Mutating a nanobody against UPF0309 protein HV213_07585

The target is UPF0309 protein HV213_07585 from Gammaproteobacteria.

Target sequence: MTITQQYLNVVQEKLSTIALEQNEKIATAASKIAKVINQGGIVYIFGCGHSHIFAEDVFYRAGGIAPVRPIFIEPLMLHEGAAASSYYEKQNDYIKTFLDKYDLTEKDALIVISTSGINPAPIDAVLWGKRQGAFTLAITSFIYADTQRSKHKEGLYLRDCADLAIDNHVPVGDAVLSLSGHTTPFAPVSSMTGIFIIHALFAETIANLSHDTHQLPIFLSGNIDNANQHNEGLLEQYGERIPELIKNR

Starting nanobody, numbered sequentially along the chain: EVQVVESGGGLVQPGGSLRLSCAASGFTGKTIIVVLGWYRQAPGNQHERVAIIYTVGNTEYPDSVKGRFTISRDNAKNTGYLQMNSLKSEDTAVYYCATLSIDSGGTLSVYWGQGTQVTVSS

This is the structural model for those sequences.
Amino acid sequence: MTITQQYLNVVQEKLSTIALEQNEKIATAASKIAKVINQGGIVYIFGCGHSHIFAEDVFYRAGGIAPVRPIFIEPLMLHEGAAASSYYEKQNDYIKTFLDKYDLTEKDALIVISTSGINPAPIDAVLWGKRQGAFTLAITSFIYADTQRSKHKEGLYLRDCADLAIDNHVPVGDAVLSLSGHTTPFAPVSSMTGIFIIHALFAETIANLSHDTHQLPIFLSGNIDNANQHNEGLLEQYGERIPELIKNR
Amino acid sequence: EVQVVESGGGLVQPGGSLRLSCAASGFTGKTIIVVLGWYRQAPGNQHERVAIIYTVGNTEYPDSVKGRFTISRDNAKNTGYLQMNSLKSEDTAVYYCATLSIDSGGTLSVYWGQGTQVTVSS
Repeated sequence: MTITQQYLNVVQEKLSTIALEQNEKIATAASKIAKVINQGGIVYIFGCGHSHIFAEDVFYRAGGIAPVRPIFIEPLMLHEGAAASSYYEKQNDYIKTFLDKYDLTEKDALIVISTSGINPAPIDAVLWGKRQGAFTLAITSFIYADTQRSKHKEGLYLRDCADLAIDNHVPVGDAVLSLSGHTTPFAPVSSMTGIFIIHALFAETIANLSHDTHQLPIFLSGNIDNANQHNEGLLEQYGERIPELIKNR
Repeated sequence: EVQVVESGGGLVQPGGSLRLSCAASGFTGKTIIVVLGWYRQAPGNQHERVAIIYTVGNTEYPDSVKGRFTISRDNAKNTGYLQMNSLKSEDTAVYYCATLSIDSGGTLSVYWGQGTQVTVSS
């Protein structure tokens, strides 16, 4: 069996077990997010380091919903300095001033994604969402919370601070493969499970919205006929609330 | 209507054995069980996974039951089994079977049984 096949087997097993064990939580989160959108709210998404990818990946894409606003805190992104991003993620209260530009309210939802769920930045983000009265959802590894010490000044874990938490089934250390005669494991799995969860969540959200509306706020591919008029309508509808959609136009 | 029904629970002495069965029925078309799992919940505790079996036959067990419990499946009967040996008082719980299934149209569905009581007591 090749390494590719071994990795495929691990990914398939984890996605299947997530679908089995997290199905009700994904459905519950999707129902709440659909209600947020129906009431005119939007969904904010935040992650640090490799977890910021999820905020980017659901934003402004074909087949994705429009009322999504990513929270981009650039020092926590890898392109400004990968090692430095880890340092800033571990600083209590660091993100407070960056969050001031986001008008999160009780009408909205906040999704915070962090595999370890033990560092101050994602924990401070979810606490901010709770203080604003928003529905808060965490996507994180429960085994980290069960086995690792929190680095937050109050000893908190992301899983326990959100209104709802979904386990991404990532083992401590993220790496899922080993080689005979070598001690360091390799091949991280957290991106595969996290991407599955966030896209399944928004797919379920769209299904819930279809019960209450004739027009679903879904971007079309810009490479198909009539997509431009449809997508321009969405930009007009959401651009003032989500300035990242229309910035530099 | 799809149903998942557990059987085989009961009262047993420490060191004894039980075999639980999980029968899935009511599938339409060519439905495949992708994952079959056994879970347990004791009063005051959260659900604990005790065994998982995948379509290809791979299995997973937590350390608390590894070497004592064995999961198996009979795909022709849409039935899963949990052989529980060397039972301890801490194995006392309600045991649930759960399945993830895919139908011919590619739809994934999760089904949970109602549970069966296992009591390990002298």

All structures and binding outcomes described here come from computation, and none has been measured.

Trial 1. The starting nanobody is the first template. Val110Gln replaces a CDR3 valine that rests against the target's Leu20 and Asn23. Computed binding goes down, and the mutation is dropped. The variant has no reliable bound model, so its contacts are unknown, but a longer, polar side chain probably suits the hydrophobic Leu20 less well than compact valine does.

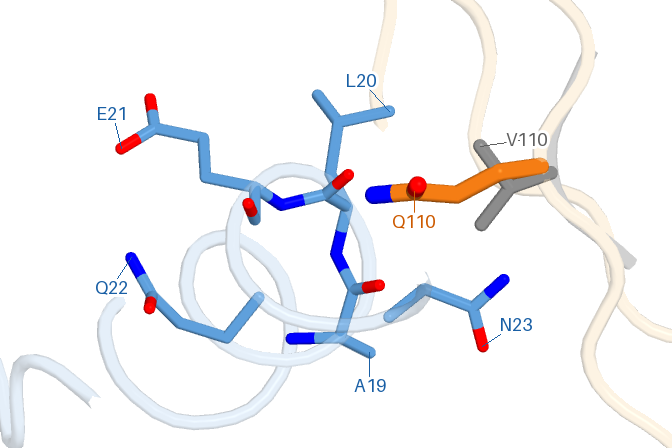
Val110Gln overlaid on the template's pose, with the old side chain gray, the new one orange and target residues Ala19 to Asn23 blue. In every panel, a dashed line is a polar contact in that particular model; the text counts only contacts that most of the models share.

Trial 2. Val56Ser alters a CDR2 residue that has no lasting contact with the target. The variant is predicted to bind more tightly and becomes the template. Ser56 just grazes the target's Glu13, while the binder's Ala98 eases away from the target's Leu20. A small hydroxyl side chain is plausibly a better neighbor for a carboxylate than valine's methyl groups are.

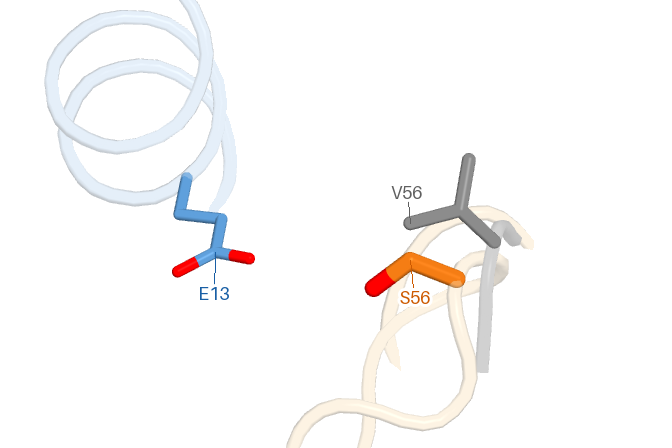
Val56Ser beside the target's Glu13.

Trial 3. Ser56Gln/Asn58Ile changes two CDR2 neighbors of the target's Glu13: the serine brushes it, and the asparagine lies against it and forms a hydrogen bond. Predicted affinity decreases sharply, so the template stands. The variant cannot be placed on the target with any certainty. Isoleucine's side chain cannot hydrogen bond, and glutamine may be too long for the site, but their effects are not separated.

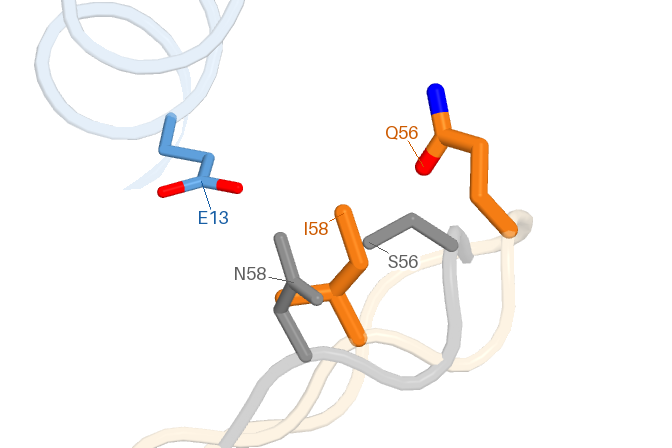
Ser56Gln/Asn58Ile with the target's Glu13.

Trial 4. Ser101Thr/Ile102Arg replaces two CDR3 residues, neither in steady contact with the target. The variant ranks higher, and both mutations are carried forward. The new side chains form no persistent contacts either, so the interface offers no direct explanation for the gain.

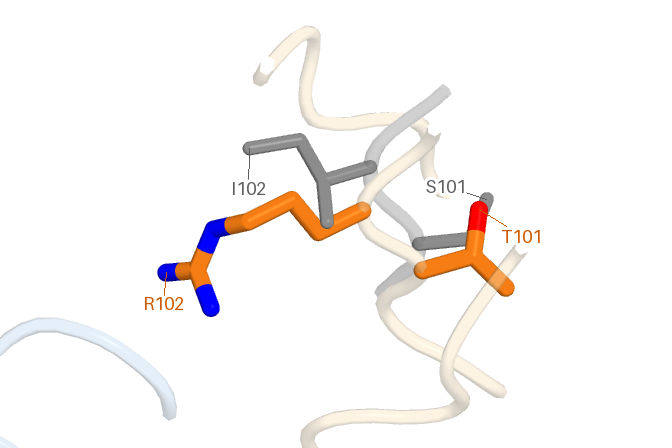
Ser101Thr/Ile102Arg, with no target residue near enough to draw.

Trial 5. Ile52Arg/Val110Trp changes a CDR2 isoleucine lying against the target's Thr17 and the CDR3 valine lying against its Leu20. Computed binding goes down steeply, and the pair is discarded. No dependable pose emerges. Both replacements are much larger than the originals and may crowd the target helix, although either could account for most of the loss.

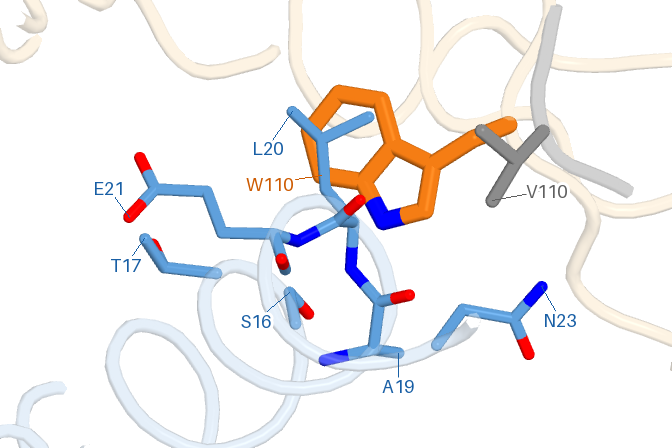
Val110Trp overlaid on the template's pose, near target residues including Thr17, Leu20 and Asn23.

Trial 6. Tyr54His/Leu100His puts histidine into both CDR2 and CDR3. The tyrosine leans on the target's Glu13 and hydrogen bonds to Thr17, while the leucine covers the target's Ser16 and Ala19. Predicted affinity is far lower, and the template is kept. His54 still meets Glu13 but loses the bond to Thr17. His100 hydrogen bonds to Ser16 and touches Ala19 and Leu20. Elsewhere in the binder, Val110 reaches Ala19, and Glu60 no longer sits near the like charge of Glu13. The lost bond, the cost of burying a polar ring, or both may outweigh these apparent benefits.

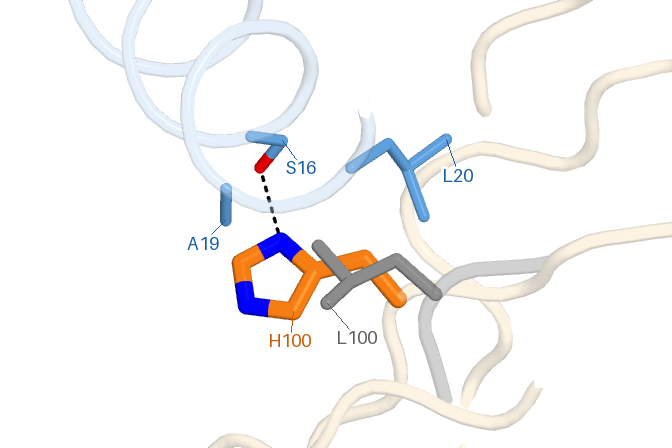
Leu100His with the target's Ser16, Ala19 and Leu20.

Trial 7. Ala98Lys/Thr99Ile alters two CDR3 residues that only skim the target's Leu20. This variant ranks lower and is set aside. Lys98 now presses against Leu20, whereas Ile99 stays marginal. A long, charged side chain may be hard to accommodate beside leucine, though the lysine is not tested alone.

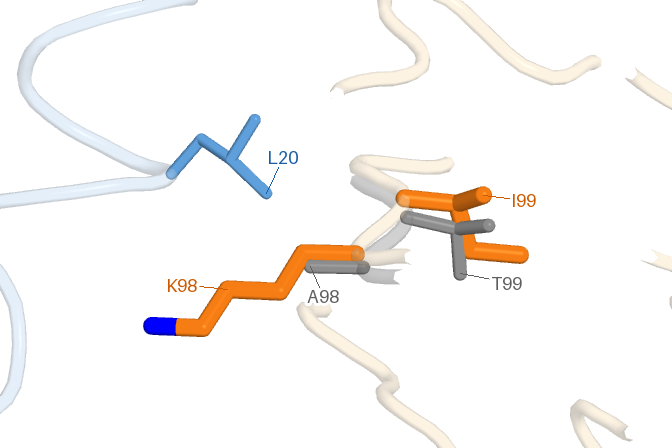
Ala98Lys/Thr99Ile beside the target's Leu20.

Trial 8. Leu100Ser/Val110Tyr shrinks the side chain over the target's Ser16 and Ala19 and enlarges the one on its Leu20. The variant is predicted to bind much more weakly, leaving the template unchanged. Ser100 has only a glancing contact with Leu20, while Tyr110 spreads across Ala19, Leu20 and Asn23. The ring's wider reach apparently cannot replace the leucine's packing, and its bulk may carry a cost of its own.

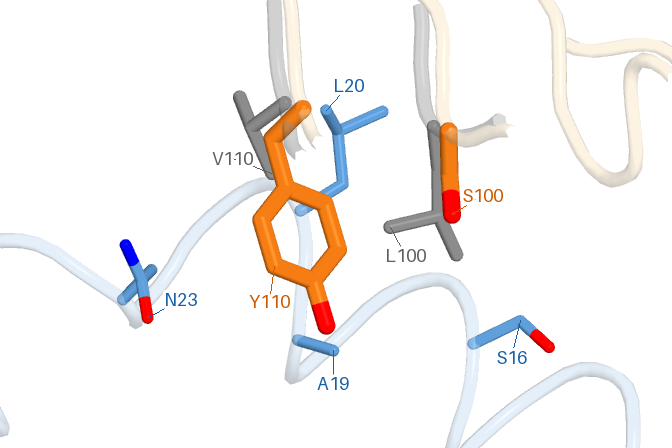
Leu100Ser/Val110Tyr with the target's Ser16, Ala19, Leu20 and Asn23.

Trial 9. Leu100Gln changes only the leucine that covers the target's Ser16 and Ala19. Predicted affinity decreases, so leucine stays. Gln100 touches Ser16 and hydrogen bonds to it but gives up Ala19, which the binder's Val110 now contacts. This single mutation suggests that nonpolar packing is worth more here than an added hydrogen bond, perhaps because an amide must shed water to make one.

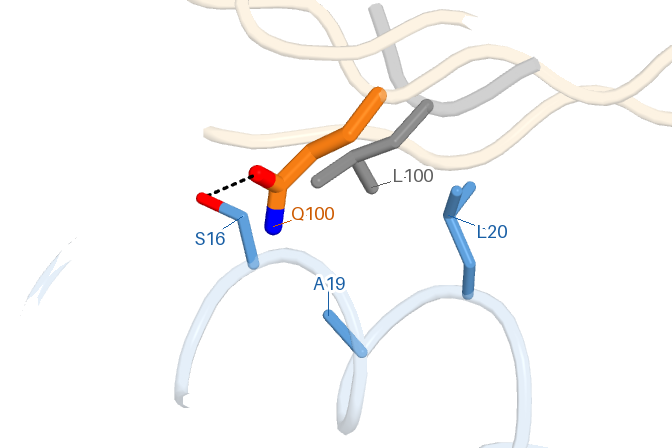
Leu100Gln with the target's Ser16, Ala19 and Leu20.

Trial 10. Thr101Ser restores the starting residue at a position where threonine makes no stable target contact. Computed binding is essentially unchanged, and the template keeps Thr101. Serine does not engage the target either. Because this variant retains Arg102, the gain in trial 4 probably comes from Ile102Arg.

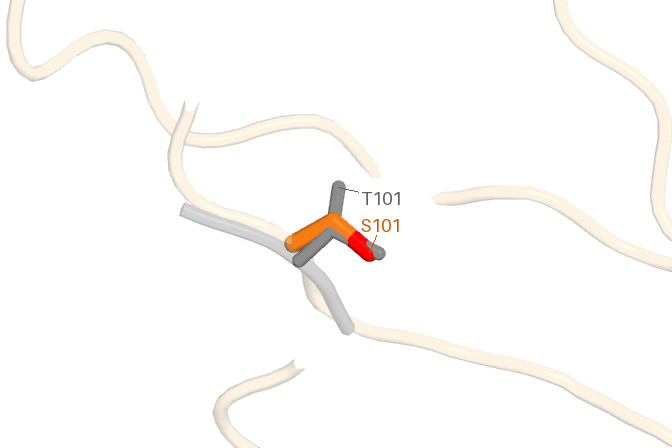
Thr101Ser, with no target residue within drawing range.

Trial 11. Thr55Glu/Leu108Tyr changes one residue in CDR2 and one in CDR3, both without a regular partner on the target. Predicted affinity increases, and this variant becomes the template. Neither Glu55 nor Tyr108 acquires such a partner, so the contacts leave the improvement unexplained, and neither mutation can be credited individually.

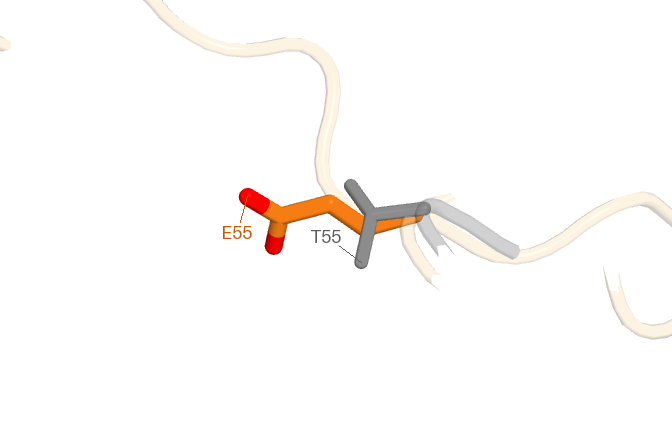
Thr55Glu, with no target residue close enough to show.

Trial 12. Leu100Thr/Val110Tyr replaces the leucine on the target's Ser16 and Ala19 and the valine that, in this template, touches its Leu20 and Asn23. The variant ranks far lower and is not kept. Thr100 sits against Ser16 and hydrogen bonds to its backbone but loses Ala19, while Tyr110 covers Ala19 and Leu20. The binder's Trp112 gains contact with Leu20 as its Val35 loses it, and its Glu60 is no longer close to the target's Glu13. As in trial 8, a small polar residue paired with a bulky ring seems to fit the helix poorly.

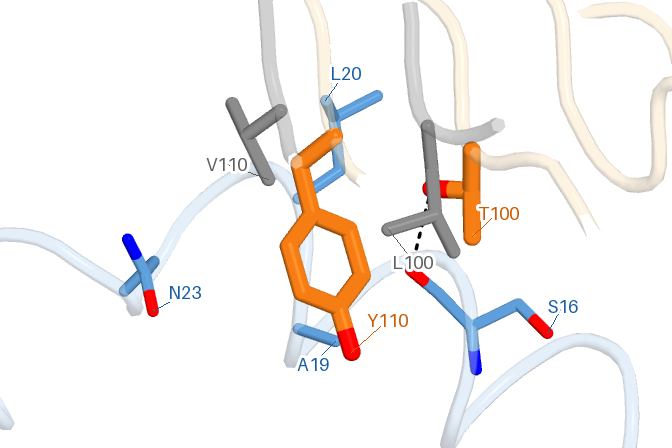
Leu100Thr/Val110Tyr with the target's Ser16, Ala19, Leu20 and Asn23.

Trial 13. Ser56Gly/Ala98Leu removes a serine that now hydrogen bonds to the target's Glu13 and enlarges an alanine that again rests on its Leu20. Predicted affinity is much lower, and the template is retained. Gly56 loses hold of Glu13, while Leu98 still meets Leu20. The binder's Tyr39 and Asn58 gain packing against Leu20 and Glu13, respectively, but its Ile52 leaves the target's Thr17. The missing hydroxyl, a more flexible loop and crowding at position 98 are all possible causes.

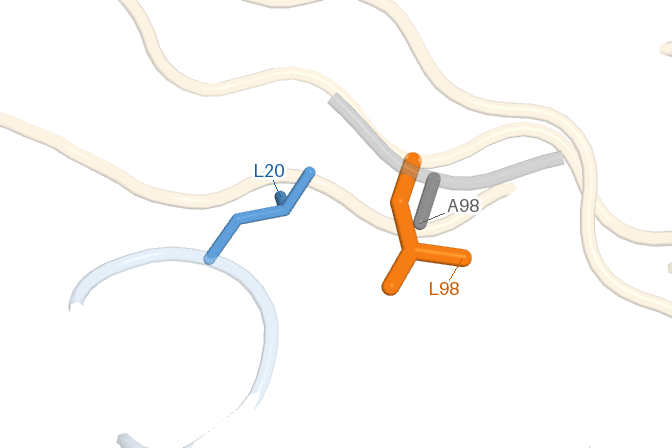
Ala98Leu beside the target's Leu20.

Trial 14. Lys30Pro/Ser109Asn alters a CDR1 residue and a CDR3 residue, neither of which consistently touches the target. The variant ranks about level with the template, which stays in place. Pro30 and Asn109 also lack steady contacts, which fits the neutral result.

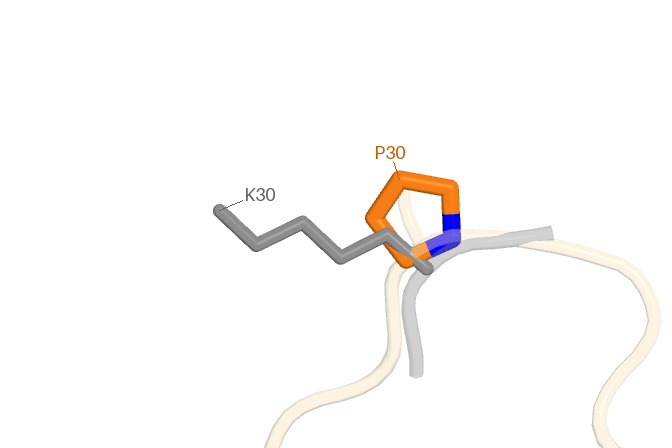
Lys30Pro, with no target residue near enough to appear.

The best design is the template made in trial 11, which carries Thr55Glu/Val56Ser/Ser101Thr/Ile102Arg/Leu108Tyr. Its predicted affinity is far higher than that of the starting nanobody, and its interface is modelled with confidence.

Final sequence: EVQVVESGGGLVQPGGSLRLSCAASGFTGKTIIVVLGWYRQAPGNQHERVAIIYESGNTEYPDSVKGRFTISRDNAKNTGYLQMNSLKSEDTAVYYCATLTRDSGGTYSVYWGQGTQVTVSS

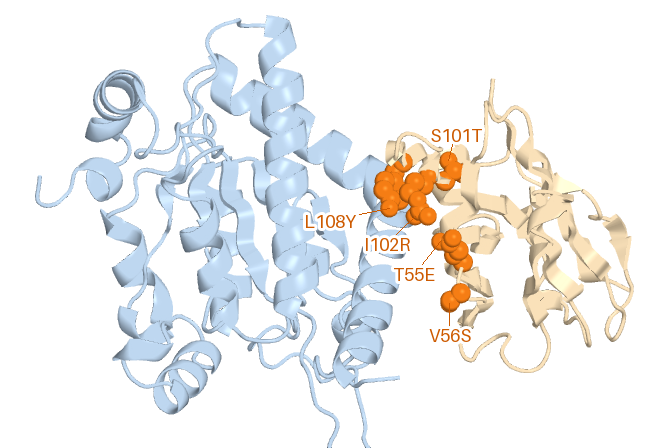
The final complex, with the target pale blue, the binder pale orange and the side chains that differ from the start as orange spheres.

The predictions favor a binder that meets the target's helical surface from Glu13 to Asn23 with modestly sized nonpolar side chains. The binder's Leu100 covers Ser16 and Ala19, its Ile52 rests on Thr17, and its Val35, Ala98 and Val110 gather around Leu20. Polar groups serve the target's two glutamates. The binder's Ser56 and Asn58 hydrogen bond to Glu13, and its Tyr54 lies against that residue while bonding to Thr17. In the framework, Tyr39 hydrogen bonds to the target's Glu21 and Arg49 forms a salt bridge with it, although no trial tests these two or Val35.

The predictions disfavor polar replacements for the binder's Leu100, even those that add a hydrogen bond. Variants with larger side chains at positions 52, 98 or 110 also rank lower, as do those that replace Tyr54, Ser56 or Asn58, though much of this evidence comes from paired mutations. Outside the direct contacts, the predictions favor keeping Arg102 and the Glu55/Tyr108 pair, for reasons the modelled interface does not reveal.